Editing a minibinder against chromosome partitioning protein ParA

The target is chromosome partitioning protein ParA from a Rhodospirillaceae bacterium.

Target sequence: MDALAGLVAVITNGGSTEGATIAAAVANHGATVVLYDPDAERTDSAAADIRHGWGTTAIQIGNPHAKRQDKLVADVIRTCSGLDALVILLDNKGLPESLIQAALPHIGAREHGFVVVVDPDRERPRIGKLEEALCAVRRLVGEETDRDIRCYSVASLPPGGSVGSAIAHLAITRPEEQMDGRVLVVPPA

Starting binder sequence: SPKPDPTAEQLLDAINRIVAKLKAKGVDPPAQPLIFLLRRDEKGDFHLTGRAPGVPVVVTVKVEQ

The two are predicted to dock like this:
């Protein structure tokens, strides 16, 4: 069963080892995945692997940081017929705020829209960093749209659990108010 | 002042305690991975909540630091 059929997810750093693993798992649940990553070689490789391994749609965005983010988002929406989810893999550069700002109005218009922040560091769960990132995302949501948007953060423990399966669960589960300010912890496989 | 982040070992200990309590309540392993919700309370202590999909059983433990 493809629990995420019809869902379109943009995944930052989607060509990284962790990003590609998450993208593959999300695609295996039926989602269309868009790899937002400035490293063209790793991103092309990850997209090809996903298409061959799972028979699902994987799209790479060439040189995404050189593009206006509103135009990039519009292109994703045109190509994929929507945008439902933004998966942000944290790195040392901070949040991709212009991408988030461009995506949020479109995600807010979707019945099942959500944003998830992932800490790819499996050895040291950086809960405070995830809480800060989640707080920043929620602030942007309040600035960019009147719609409530489900916002999550995810820490994965070693040896890494399936963050992609956790994201699939979040996508089909109704949000609860008790999740505000919480970090989801994915256990080892 | 807030407590430092829990370590992976401290979170794994809390997860193991939740799983044990779920098993004691007769909750079978789910077909999909369990998800655990971490919350910081007003005192700065961490609490981890686990639930099995499709079952209304919820277990919360304090993360021991």
């Amino acid at each position: 069963m493809d629990a995420l059929a019809g869902l379109v997810a943009v995944i930052t750093n989607g060509g990284s080892t962790e990003g590609a693993t998450i993208a593959a798992a999300v695609a295996n649940h039926g989602a269309t995945v868009v790899l937002y990553d400035p490293d063209a070689e790793r991103t092309d490789s990850a997209a090809a692997d996903i298409r061959h391994g799972w028979g699902t749609t994987a799209i790479q965005i060439g040189n995404p940081h050189a593009k206006r983010q509103d135009k990039l988002v519009a292109d994703v929406i045109r190509t994929c017929s929507g945008l439902d989810a933004l998966v942000i893999l944290l790195d040392n550069k901070g949040l991709p705020e212009s991408l988030i700002q461009a995506a949020l109005p479109h995600i807010g218009a979707r019945e099942h829209g959500f944003v998830v922040v992932v800490d790819p560091d499996r050895e040291r769960p950086r809960i405070g960093k995830l809480e800060e990132a989640l707080c920043a995302v929620r602030r942007l949501v309040g600035e960019e749209t009147d719609r409530d948007i489900r916002c999550y953060s995810v820490a994965s423990l070693p040896p890494g659990g399936s963050v992609g399966s956790a994201i699939a669960h979040l996508a089909i589960t109704r949000p609860e108010e008790q999740m505000d300010g919480r970090v989801l912890v994915v256990p080892p496989a | 002042s807030p407590k430092p982040d829990p370590t992976a070992e401290q979170l794994l200990d809390a997860i193991n305690r939740i799983v044990a309590k779920l098993k004691a309540k007769g909750v079978d392993p789910p077909a999909q991975p369990l998800i655990f919700l971490l919350r910081r309370d007003e005192k700065g202590d961490f609490h981890l909540t686990g639930r099995a999909p499709g079952v209304p059983v919820v277990v919360t433990v304090k993360v021991e630091q």

All structures and binding outcomes here are predictions from a model, and none has been measured.

Round 1. How do the binder edits L11->E + F46->E compare with the starting design, the first incumbent? Prediction: The variant scores far below it. Binder L11, in the first helix, rests against target P125 and L157, while F46, in the second strand, covers target I127. With glutamates there, the model finds no reliable placement for the binder. Charged groups probably suit these nonpolar surfaces poorly, though the cost cannot be divided between the edits.

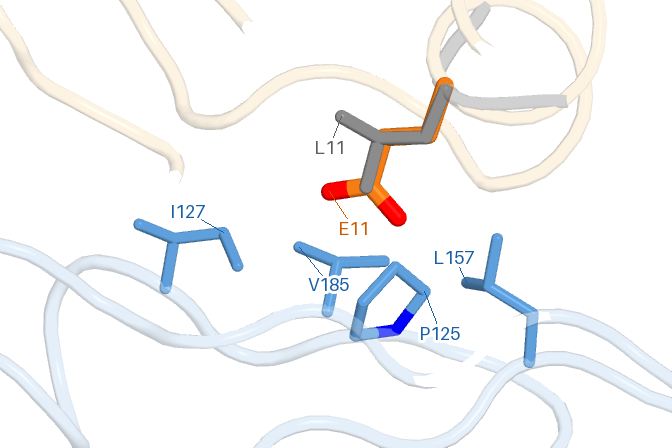
L11->E laid onto the earlier pose near target P125, I127, L157 and V185, with the old side chain gray, the new one orange and target residues blue. Only one of the repeated predictions is pictured each time, with dashes for its possible hydrogen bonds; only those that persist from model to model count as bonds in the text.

Round 2. What happens with P6->D + I15->V + L37->A? Prediction: The design scores far below the incumbent. Beforehand, binder loop residue P6 touches target I127, helical I15 meets target P187, and L37 in the first strand lies against target M179 and L184. The variant has no dependable bound structure. Adding a charge beside I127 while shortening two hydrophobic side chains may remove too much nonpolar contact at once.

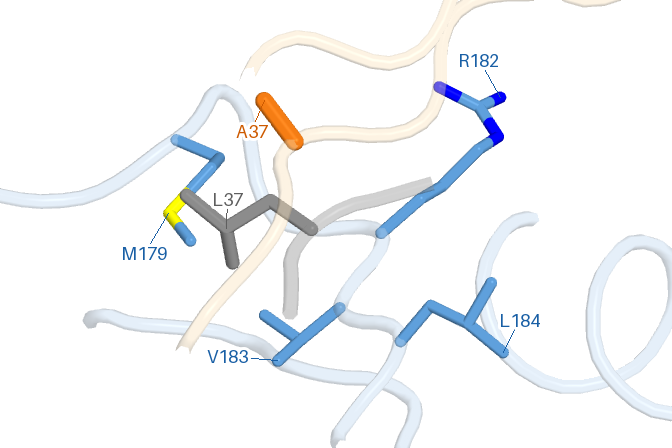
L37->A with target M179, R182, V183 and L184.

Round 3. Where does D5->N + I35->V land? Prediction: Far below the incumbent is where it scores. Binder D5, in the opening loop, touches target I127 and hydrogen-bonds to the backbone of I127 and G128. Binder I35, in the first strand, contacts target A166, H169 and L184. The variant's placement is uncertain. A carboxylate suits the exposed backbone NH groups at the start of a target helix, so neutral asparagine may be a weaker partner, but the shorter valine could also matter.

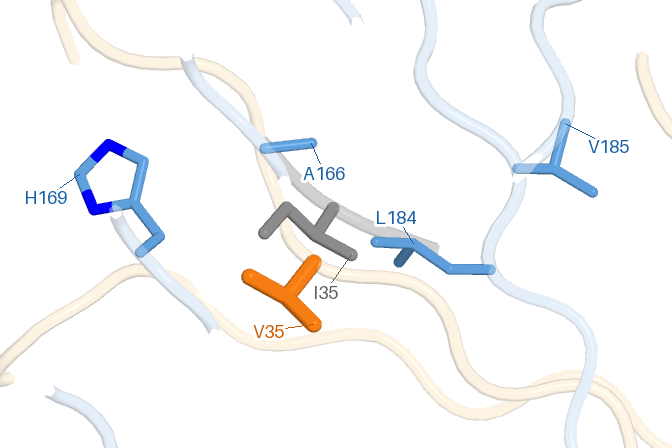
I35->V with target A166, H169, L184 and V185.

Round 4. What comes of P6->I + R51->Y? Prediction: The pair scores about level with the incumbent, which stays. Binder I6 keeps proline's contact with target I127. In the second strand, binder R51 has a salt bridge to target E176, which Y51 trades for contact with target M179. Binder D5 also reaches target R126, while binder I35 leaves target A166. The salt bridge seems dispensable, at least alongside these changes.

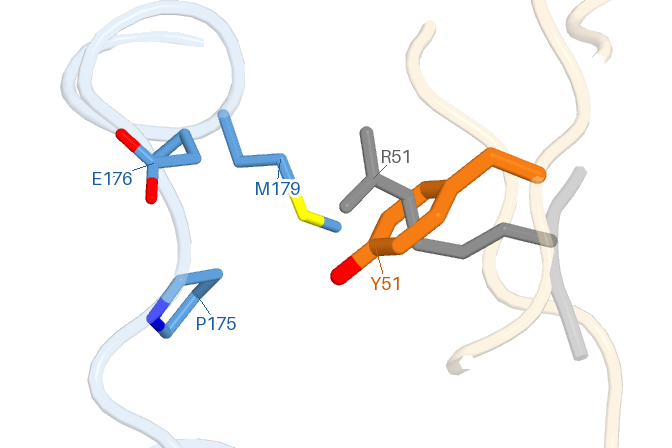
R51->Y with target P175, E176 and M179.

Round 5. How does D5->T + P6->D + I35->V fare? Prediction: This combination scores far below the incumbent. The model cannot settle on a complex. Threonine removes the charge facing the backbone of target I127 and G128, aspartate puts one beside the nonpolar I127 side chain, and valine has less reach toward target H169 and L184. Moving the acid along by one residue does not rescue this set of edits.

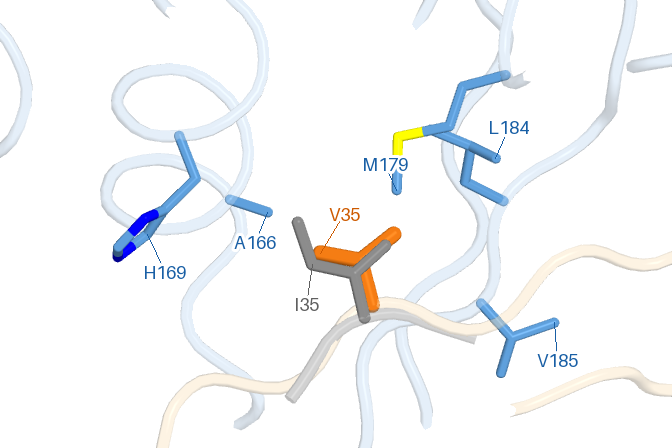
I35->V with target A166, H169, M179, L184 and V185.

Round 6. What is the effect of L12->V + K21->E + Q32->N? Prediction: The variant scores above the incumbent and replaces it, so all three edits carry forward. In the binder's first helix, L12 touches target L157 and P188, whereas V12 keeps only P188. Binder positions 21 (helix) and 32 (loop) have no stable target contact before or after. Binder I35 also loosens from target A166 and L184, and binder L38 loses its nonpolar contact with target V183. These losses do not explain the gain, and no single edit can be credited.

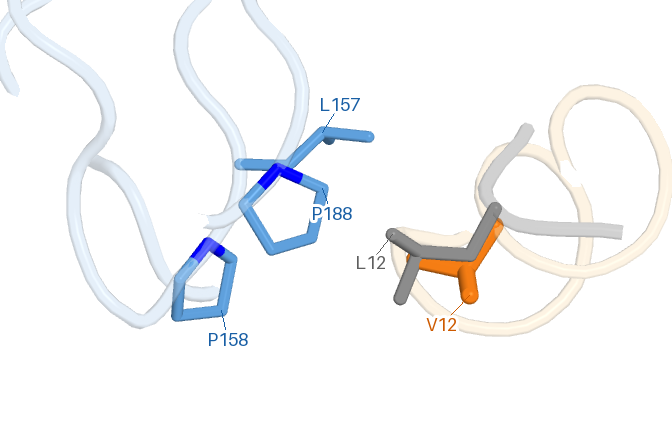
L12->V with target L157, P158 and P188.

Round 7. How does L11->H + F36->L + L38->I compare? Prediction: It scores far below the incumbent. Binder F36 and L38 pair their backbones with target V185 and V183, joining strand to strand, while their side chains meet target P187 (F36) and I127 and V185 (L38). No trustworthy pose emerges after the edits. Losing the aromatic ring, shifting leucine's branch point or placing polar histidine by target P125 and L157 could each spoil the fit.

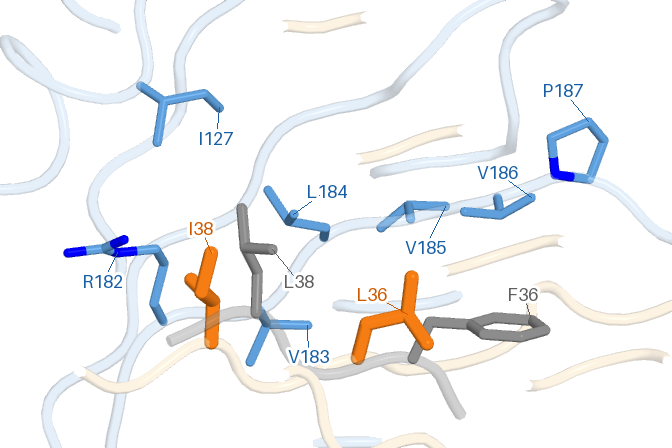
F36->L + L38->I with target I127, V183, V185 and P187.

Round 8. What follows from P6->Q + L11->F + L48->F? Prediction: The result scores far below the incumbent. In the incumbent, binder P6 touches target I127, L11 meets target P125 and L157, and L48 in the second strand rests on target V185. The variant is not docked with any certainty. Phenylalanine preserves hydrophobicity, but the rings may crowd spaces that fit leucine, and polar glutamine may cover I127 less well.

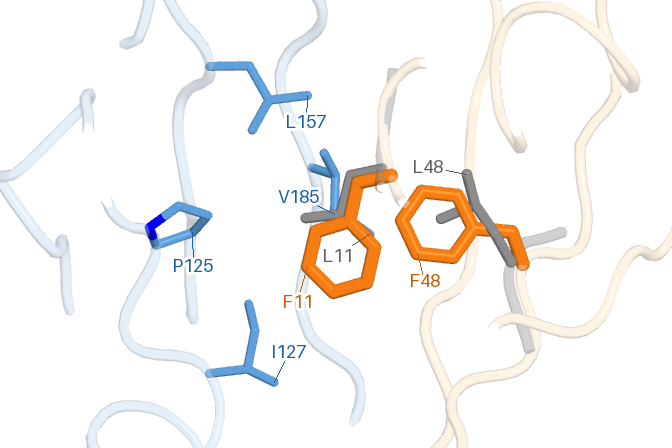
L11->F + L48->F laid onto the earlier pose near target P125, I127, L157 and V185.

Round 9. Where does D5->L + I35->L + F46->I stand? Prediction: It too scores far below the incumbent, and its bound position is unresolved. A leucine side chain cannot make binder D5's hydrogen bonds to the target backbone, and isoleucine offers target I127 a different, smaller surface than binder F46 does. Binder I35 now only grazes target H169 and L184, so the other two edits are the likelier causes.

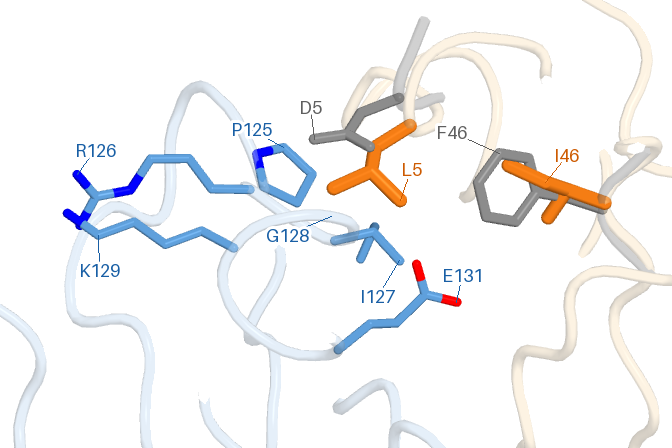
D5->L + F46->I laid onto the earlier pose near target R126, I127, G128 and E131.

Round 10. What does K25->R + L37->D + P56->D do? Prediction: The variant scores roughly even with the incumbent and is not kept. Binder L37 lies against target M179, R182 and L184; D37 retains only R182 but forms a salt bridge with it, which may offset the lost nonpolar contact. Binder positions 25 (helix) and 56 (loop) stay out of lasting contact. Elsewhere, binder D5, V12 and L38 gain contacts with target R126, L157 and V183, respectively, while binder L11 and L48 let go of target P125 and V185.

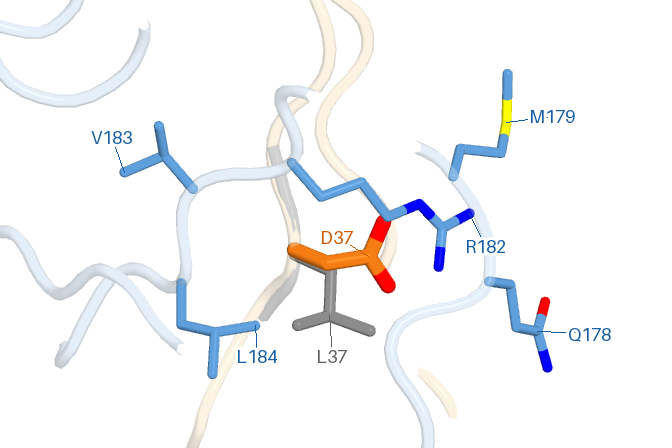
L37->D with target M179, R182 and L184.

Round 11. How does F36->S + R51->K turn out? Prediction: This pair scores far below the incumbent. Binder S36 keeps the backbone hydrogen bond to target V185 but loses the ring's contact with target P187. Binder position 51 holds no steady contact as arginine or lysine. Binder P6 also leaves target I127, while binder V12 gains target L157. Aromatic rings stack well against proline, so the missing ring is the likeliest explanation, and backbone pairing alone appears insufficient.

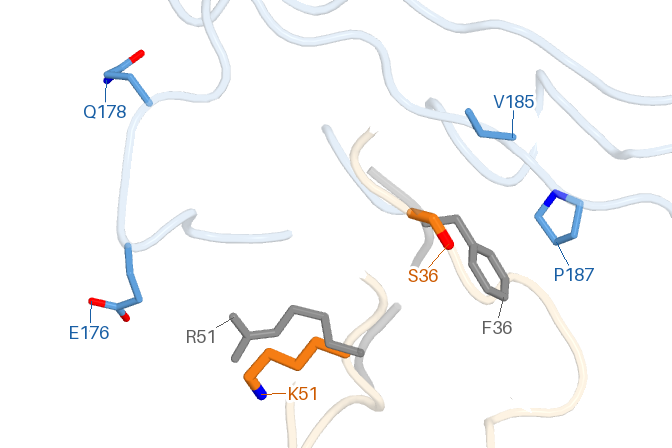
F36->S + R51->K with target E176, Q178, V185 and P187.

Round 12. What results from F36->M + R40->M? Prediction: The design scores far below the incumbent. Binder M36 pairs with the backbone of target L184 instead of V185 and touches V186 instead of P187, suggesting that the strand has slipped. In the same strand, M40 loses binder R40's salt bridge to target E131. Binder P6, L38 and R39 lose contacts with target I127, V185 and R182, respectively, although binder R51 reaches target M179. Either edit could drive this rearrangement.

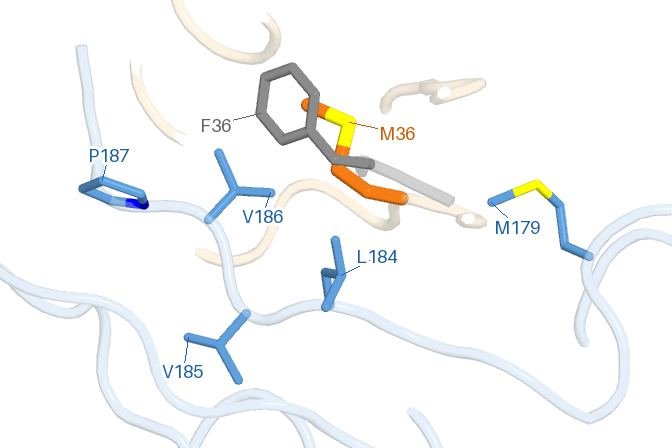
F36->M with target L184, V185, V186 and P187.

Round 13. How does the binder do with D5->G + R40->Y? Prediction: It scores far below the incumbent. Glycine has no side chain to hydrogen-bond with the backbone of target I127 and G128, and tyrosine cannot replace the salt bridge to target E131. The model offers no credible complex, plausibly because both polar anchors on this target helix disappear together.

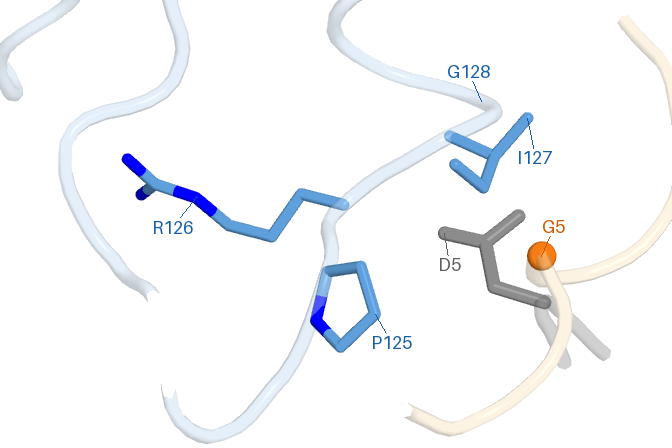
D5->G laid onto the earlier pose near target P125, R126, I127 and G128.

Round 14. What about D5->S + L38->F + R51->G? Prediction: The variant scores far below the incumbent, with its placement left in doubt. Serine can hydrogen-bond but lacks binder D5's charge, and phenylalanine may be too bulky where binder L38 meets target I127 and V185. Binder R51 has no regular target contact to lose, though glycine could destabilize its strand.

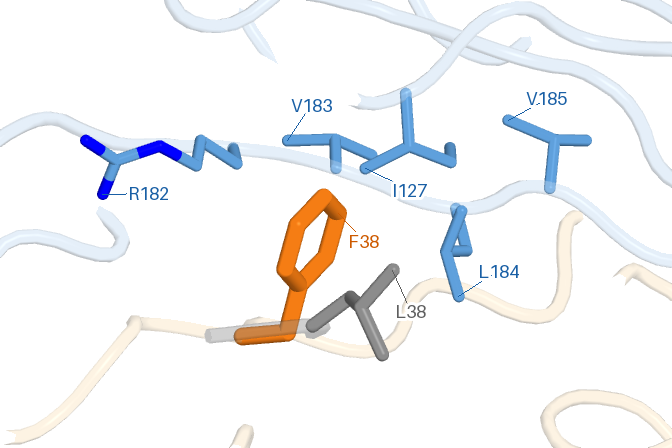
L38->F with target I127, V183 and V185.

Round 15. Where does T7->M + L11->F + F36->Y fall? Prediction: It scores far below the incumbent. Binder loop residue T7 only brushes target P125, whereas L11 and F36 sit against target P125 and L157, and P187, respectively. No convincing arrangement is found for the variant. Tyrosine keeps the ring but adds a hydroxyl that may not fit; because L11->F also appears in round 8's drop, tyrosine cannot be singled out.

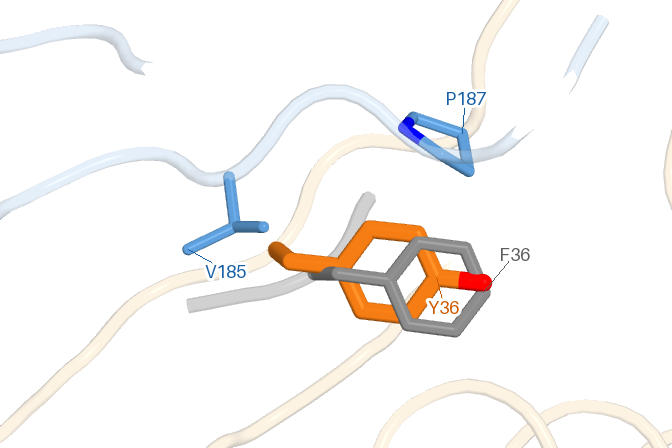
F36->Y with target V185 and P187.

Round 16. How does P29->L + R51->Y perform? Prediction: The pair scores above the incumbent and takes over, carrying both edits forward. Neither binder loop position 29 nor strand position 51 has a persistent target contact before or after, so contacts leave the gain unexplained. Tyrosine's contact with target M179 from round 4 is absent here. An effect on the binder's own fold is possible, since tyrosine suits strands and replacing proline frees the loop backbone.

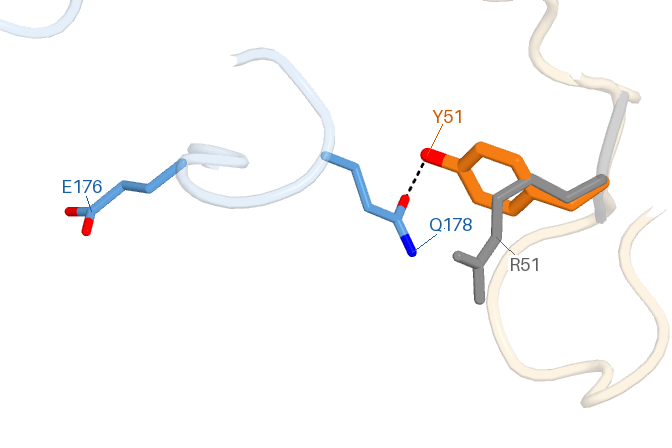
R51->Y with target E176 and Q178.

Round 17. What is the outcome of A8->P + L37->D? Prediction: The variant scores far below the incumbent, which stands. Binder A8, early in the first helix, touches target E123 and P158 and shares a backbone hydrogen bond with E123. P8 touches target P125 and P158 but loses that bond, consistent with proline lacking a backbone NH. Binder D37 again trades target M179 and L184 for a salt bridge with R182, but now also sits near negatively charged target E177. Since round 10 tolerates D37, proline is the stronger suspect, though this repulsion may contribute.

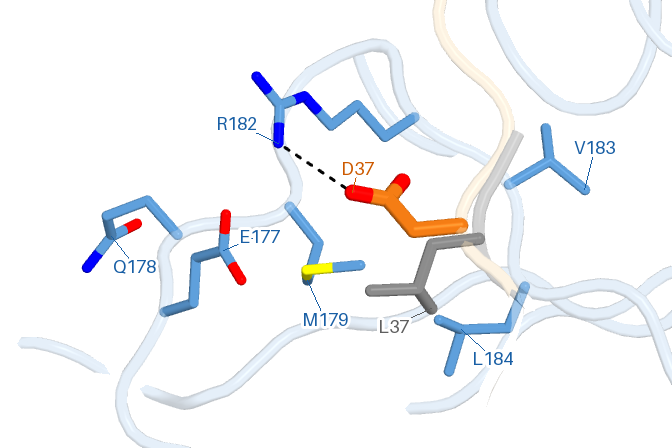
L37->D with target E177, M179, R182 and L184.

The best design overall comes from round 16 and carries L12->V + K21->E + P29->L + Q32->N + R51->Y. It scores far above the starting design, and its interface is predicted with confidence.

Final binder sequence: SPKPDPTAEQLVDAINRIVAELKAKGVDLPANPLIFLLRRDEKGDFHLTGYAPGVPVVVTVKVEQ

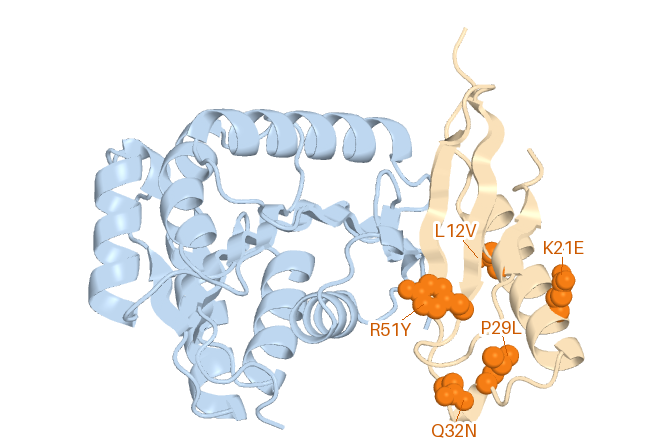
The whole final complex, with the target pale blue, the binder pale orange and side chains that differ from the start as orange spheres.

The predictions favor a binder strand paired with target V183 and V185, with phenylalanine at binder 36 against target P187 and leucine at 38 against target I127 and V185. Around it they favor keeping nonpolar binder side chains: L11 for target P125 and L157, V12 for P188, I15 for P187, I35 for H169, F46 for I127 and L48 for V185. The favored polar anchors are binder D5 at the backbone of target I127 and G128, binder R40 opposite target E131, and the backbone of binder A8 beside target E123.

Binder positions 6, 37 and 51 appear more accommodating, although leucine remains the safer choice at 37. The predictions argue against replacing D5, F36 or R40, putting charge or extra bulk in the nonpolar cluster, and placing proline at 8. Because every round combines edits, these preferences are inferences from the overall pattern.